# Fitting a minibinder to a bacterial monooxygenase

The site on this bacterial antibiotic biosynthesis monooxygenase mixes oily and charged chemistry. Methionine, valine and proline side chains lie close to arginines and glutamates, across helices, a loop and a strand. The problem for a binder is to cover nonpolar surface without cutting charged groups off from water and leaving them unpaired.

The target sequence: MIHEIAEIDIIPGHEAEFEAAVAEAASRFRSARGCRSLALNRSVEHPRKYRLVVGWDTIEDHMVHFRESEAFQVWRGLVGPHFASPPQVEHVETVLEAFSQ

The starting minibinder, 93 residues long: GLLRRLERRLARYARRLMQSDDPELQRVAREFLRALNRLMANLGSRRAHEEIKREMEKLIRVFMKWPDLAIYDLVFDAEYVADNIPRLAREEQ

A model of the two together, with the target as the first chain:
Amino acid sequence: MIHEIAEIDIIPGHEAEFEAAVAEAASRFRSARGCRSLALNRSVEHPRKYRLVVGWDTIEDHMVHFRESEAFQVWRGLVGPHFASPPQVEHVETVLEAFSQ
Amino acid sequence: GLLRRLERRLARYARRLMQSDDPELQRVAREFLRALNRLMANLGSRRAHEEIKREMEKLIRVFMKWPDLAIYDLVFDAEYVADNIPRLAREEQ
């Protein structure tokens, strides 16, 4: 399992609408092939910067199957109007889970 | 592999842009498609890697002039390939 981390800058004043759009789209991720989790984190230091963190079984589940799906078109339609710039994306794998509390 | 799938998606976008009535978009999309074809024909070529990165940067600059959300899909794919080309090319071979 890997995590997609999408760094998203939001148009000033669109924060609440963006958060609501992500909540509305959440079920489309939950039903997507290989999707295991979805969280939206807002930067404390920079309140218009977000990180969307999505658990995927494989990079291909994100980059191919989701990106080529109708669910992705719905996602883009809901959230895209709020983007100030193109999102920056990377995939990370957990190499150490030292603890959780 | 993943590079081939991304290449097919990027090529489809580029062909759509070549059908626009904007000469700058047509030229940039054509040059990008040629660079993409050279990359796929020679996955180990550092020159081809550098060429595709350059052409993607030009394409992105043109797109940043327009608030077309479908273009963000193209920018996302292009940046991912440009940023990961050595790895993607190795995995494709």

All structures and outcomes here were computed rather than measured, and real binding may differ. The binder faced the target with helices 1 and 4. Each trial mutated the reference, the best design up to that point, and was compared with it.

## Trial 1: F76K/D77Q

F76K/D77Q came out behind in the prediction. On binder helix 4, F76 had rested against target M63, R67 and V89, while D77 formed a salt bridge with R67. The variant could not be placed reliably. Lysine may have been repelled by that arginine, but this trial could not separate the mutations.

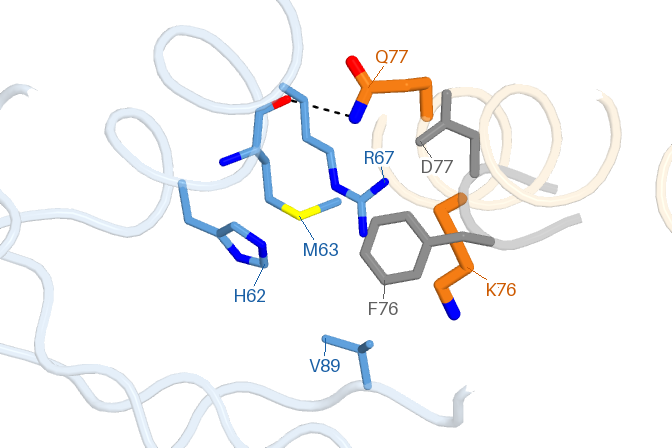
F76K/D77Q near target H62, M63, R67 and V89, with old side chains in gray, new ones in orange and target residues in blue. These views use one predicted model apiece and draw its polar contacts as dashes; the text counts only contacts that most of the models share.

## Trial 2: D77Q

D77Q alone left predicted affinity about the same and was not kept. The binder adopted a different pose, in which Q77 met target P86 in place of the salt bridge to R67. This suggested that the previous loss depended on F76K.

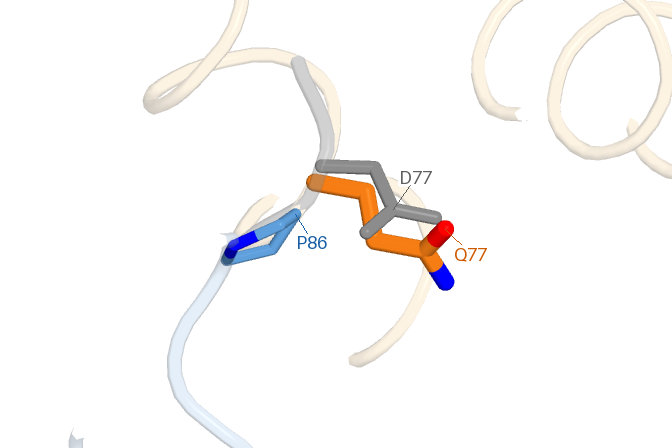
D77Q beside target P86, with the old binder laid onto the new pose.

## Trial 3: Y80F

Y80F came out level in the calculation, so the reference stood. Either ring on helix 4 lay against target M63 and H91, implying that the tyrosine hydroxyl added little.

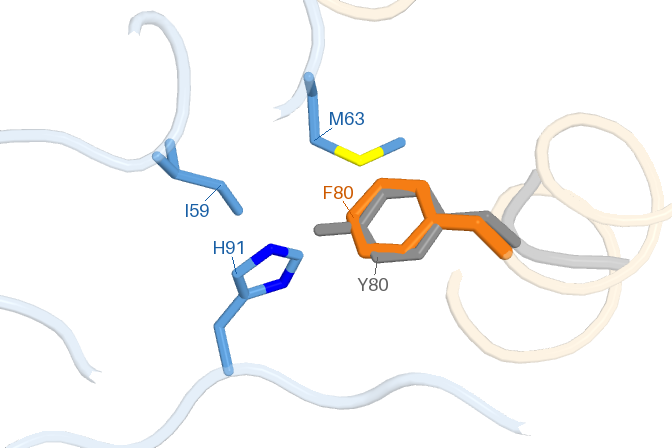
Y80F with target I59, M63 and H91.

## Trial 4: D77V

Predicted binding was weaker with D77V. Valine could not keep the salt bridge to target R67, and no dependable pose emerged. Since neutral glutamine had been tolerated, lost charge was probably not the whole cause; valine's branched, nonpolar shape may have suited this helical position poorly.

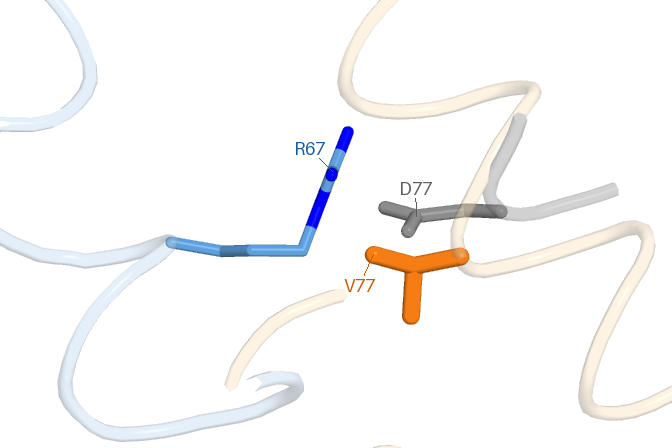
D77V next to target R67.

## Trial 5: D73L/Y80W

The calculation disfavored D73L/Y80W. On helix 4, D73 had made a salt bridge with target R76, touched F72 and shared a backbone hydrogen bond with R67. Leucine removed the charge, while tryptophan added bulk near target M63 and H91. Either could have hurt, and the variant's placement was uncertain.

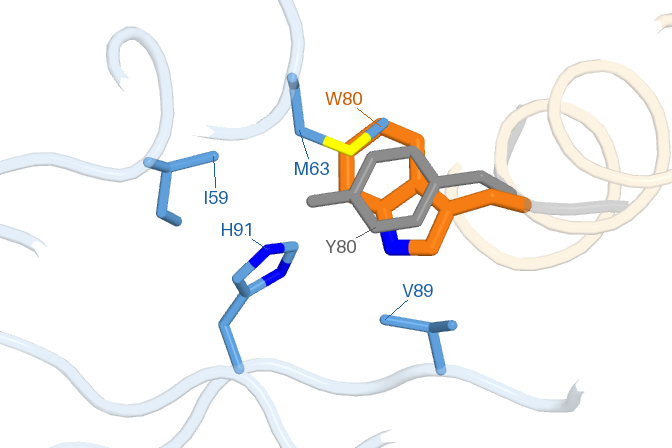
Y80W near target I59, M63, V89 and H91, with the variant laid onto the earlier pose.

## Trial 6: Y80L

Y80L lowered predicted affinity. No trustworthy pose showed where the leucine went, but it may have been a poor substitute for a flat ring against target M63 and H91.

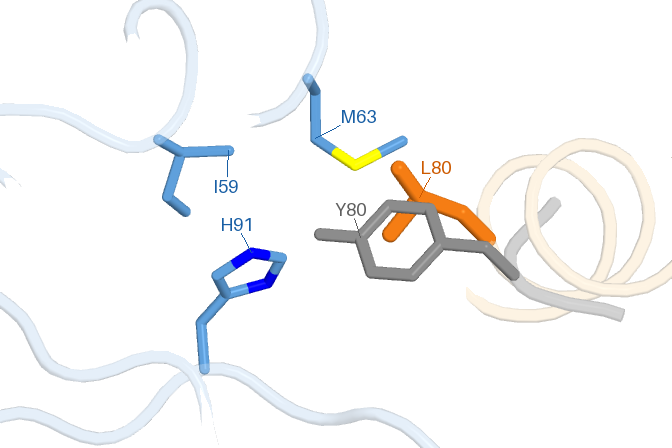
Y80L with target I59, M63 and H91.

## Trial 7: R9I/F76R

R9I/F76R fell far behind in the prediction. On helix 1, R9 had hydrogen-bonded to the backbone of target M63 and formed a salt bridge with E68, neither of which an isoleucine side chain can do. F76R meanwhile introduced a positive charge near target R67. The pose was unresolved, and both mutations were plausible causes.

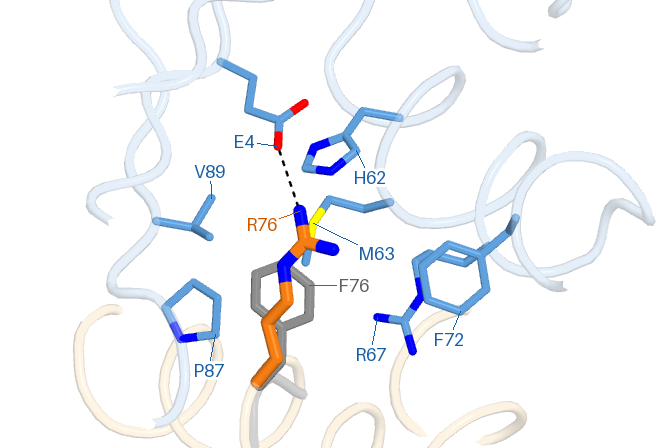
F76R among target residues including M63, R67, P87 and V89.

## Trial 8: L2M/Q26R

With L2M/Q26R, predicted binding was far stronger, and this variant became the reference. On helix 1, L2 had only grazed target I59, E60, M63 and V64, whereas the longer, flexible methionine settled against I59, E60 and V64. Binder R9 also gained packing against target E68, and binder F76 against target P87.

Position 26, on helix 2, had no lasting target contact before or after. Better fit at position 2 was the more visible explanation, but neither mutation was tested alone.

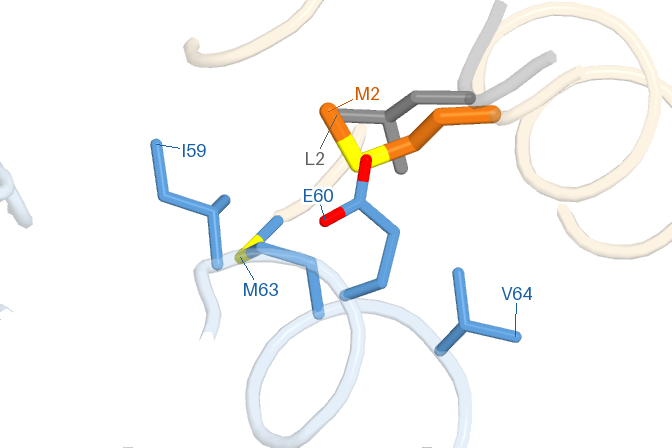
L2M beside target I59, E60, M63 and V64.

## Trial 9: F76V

F76V was favored by the calculation and carried forward. Valine kept contact with target R67, P87 and V89 but gave up M63, and binder R9 stopped leaning on target R67. A smaller nonpolar side chain may have fitted more comfortably, perhaps easing the crowding of those like-charged arginines.

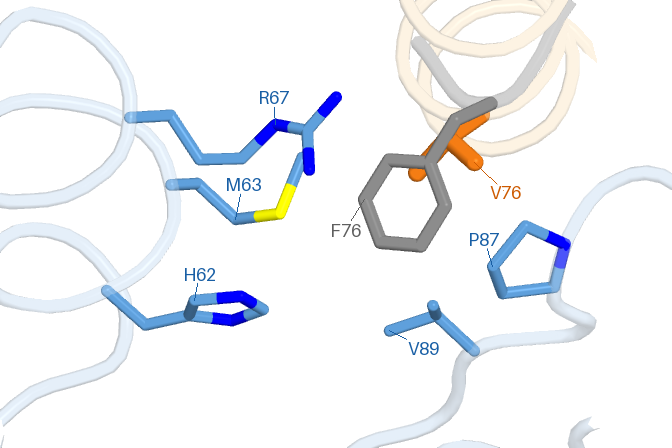
F76V with target H62, M63, R67, P87 and V89.

## Trial 10: Y72A/Y80Q

Predicted affinity was lower for Y72A/Y80Q. On helix 4, Y72 had covered target loop residues F83, S85 and P86, while alanine reached only P86. Binder Q80 kept target M63 and gained a hydrogen bond to the V89 backbone, but lost H91. The new bond apparently did not make up for removing both rings.

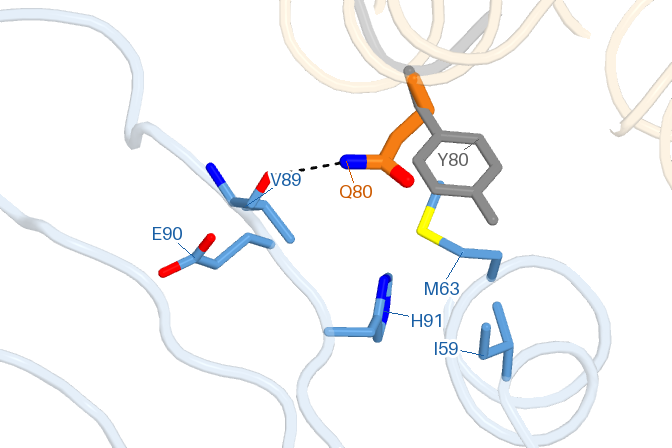
Y80Q near target I59, M63, V89, E90 and H91.

## Trial 11: V75I/Y80F

V75I/Y80F came out ahead in the prediction and became the reference. On helix 4, I75 met target P86 as valine had, with a larger nonpolar side chain. Binder F80 kept target M63 and H91 and added I59. Y80F alone had been neutral, hinting at a role for V75I, but that test used an earlier reference and could not settle the credit.

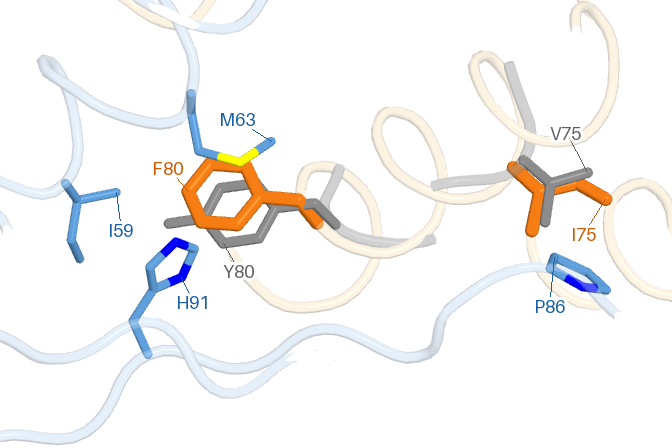
V75I/Y80F with target I59, M63, P86 and H91.

## Trial 12: L36F/Y72W

L36F/Y72W left predicted binding essentially unchanged and was not kept. Binder W72 retained the tyrosine's loop contacts and added target A84, with no evident net benefit. Neither residue at position 36, on helix 2, engaged the target consistently.

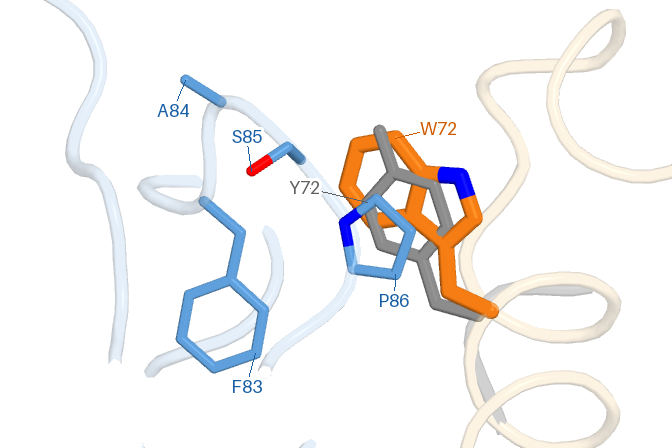
Y72W beside target F83, A84, S85 and P86.

## Trial 13: D77L/F80S

D77L/F80S was strongly disfavored by the calculation. Binder L77 only brushed target M63 and R67, with the salt bridge gone. The small, polar S80 lost target I59 and H91 and scarcely reached M63. Binder R9 also lost its hydrogen bond to the M63 backbone, so the disruption appeared to spread from helix 4 to helix 1.

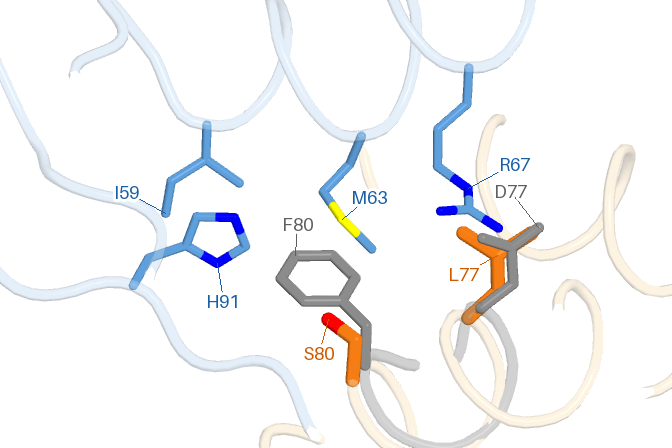
D77L/F80S with target I59, M63, R67 and H91.

## Trial 14: E7R/Y72W

E7R/Y72W roughly tied with the reference in the prediction and was set aside. Position 7, on helix 1, made no persistent target contact with either charge. Binder W72 again added target A84, further suggesting that tryptophan was tolerated without offering an advantage.

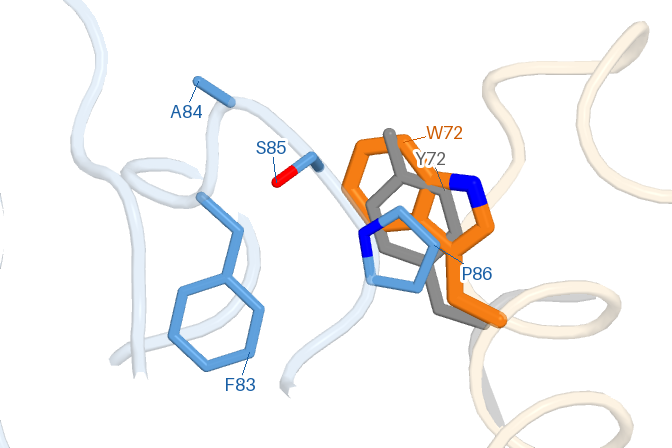
Y72W along the target loop of F83, A84, S85 and P86.

## Trial 15: R5Q/F80I

R5Q/F80I weakened predicted binding. On helix 1, Q5 stayed against target V64 but lost the arginine's salt bridge to E68, which paired with binder R12 instead. Binder I80 kept target M63 and traded I59 and H91 for V89. Elsewhere, binder M2 lost target V64, and binder R9 shifted its packing from target E68 to R67. The lost charge, the lost ring or both could have been responsible.

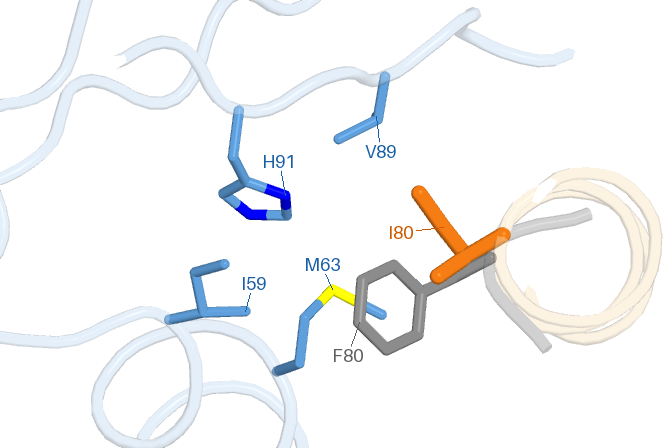
F80I near target I59, M63, V89 and H91.

## Trial 16: Y72F

Predicted affinity was far lower with Y72F. The phenylalanine still lay against target F83, S85 and P86 and even added P87, so the contacts did not explain the result. Tyrosine and tryptophan can both donate a hydrogen bond, unlike phenylalanine, but no such bond to the target was seen.

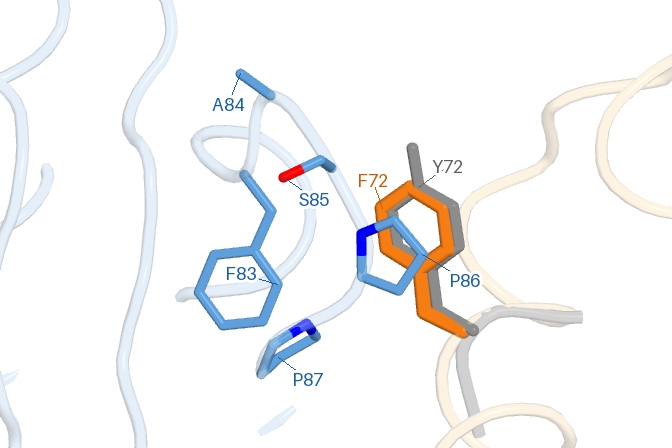
Y72F with target F83, A84, S85, P86 and P87.

## Trial 17: L6Q

L6Q finished behind the reference in the prediction. On helix 1, leucine had only skimmed target M63. Glutamine hydrogen-bonded to that residue's backbone, while binder R9 lost its packing against target E68. The new bond may not have repaid the cost of drawing a polar group out of water.

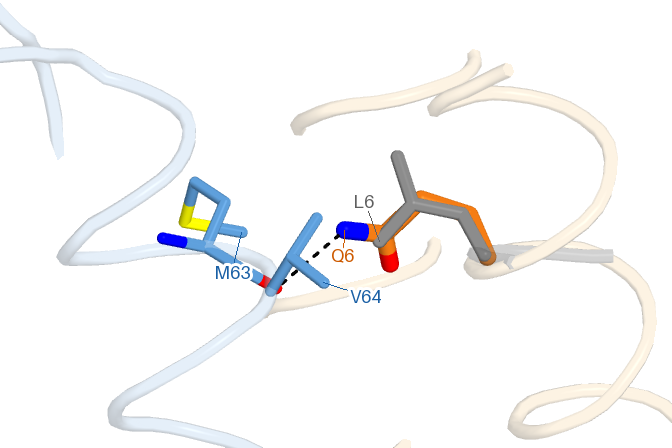
L6Q beside target M63 and V64.

## Trial 18: V76R/F80W

V76R/F80W made predicted binding far weaker. Binder V76 had fitted against target R67, P87 and V89, and binder F80 against target I59, M63 and H91. The bulkier variant could not be positioned with confidence. Charge repulsion and crowding were both possible, though neither mutation was tried alone.

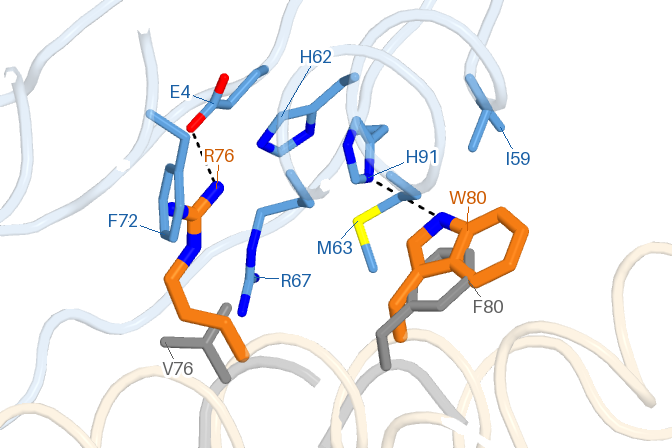
V76R/F80W among target residues including I59, M63, R67 and H91.

## The final design

The best design overall came from trial 11 and carried L2M/Q26R/V75I/F76V/Y80F. Its predicted binding was far stronger than that of the start, and its interface was modelled with confidence.

Its sequence: GMLRRLERRLARYARRLMQSDDPELRRVAREFLRALNRLMANLGSRRAHEEIKREMEKLIRVFMKWPDLAIYDLIVDAEFVADNIPRLAREEQ

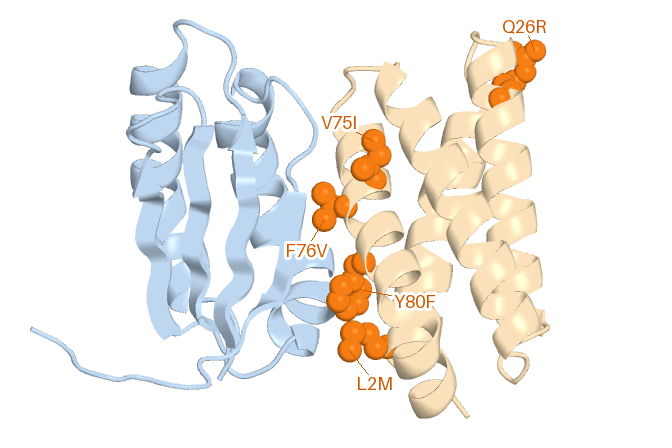
The final complex, with the target in pale blue, the binder in pale orange and side chains that differ from the start as orange spheres.

## What this target wants from a binder

Along binder helix 4, the predictions favored nonpolar side chains of particular sizes: a compact valine at 76 against target P87 and V89, and a phenylalanine or tyrosine at 80 against target M63 and H91. The target loop around P86 was served by tyrosine or tryptophan at 72, alongside isoleucine at 75. Binder D73 and D77 paired with target R76 and R67, although glutamine at 77 was tolerated in a different pose.

On helix 1, the favored design placed methionine at 2 against target I59, E60 and V64. Arginines at 5 and 9 paired with target E68, with R9 also holding the target's M63 backbone.

The calculations argued against phenylalanine at 72, valine at 77, leucine at 80 and glutamine at 6. Variants with a positive charge at 76, or a polar residue, isoleucine or tryptophan at 80, also fell behind, though always alongside another mutation. Added contacts alone were a poor guide to what the predictions favored.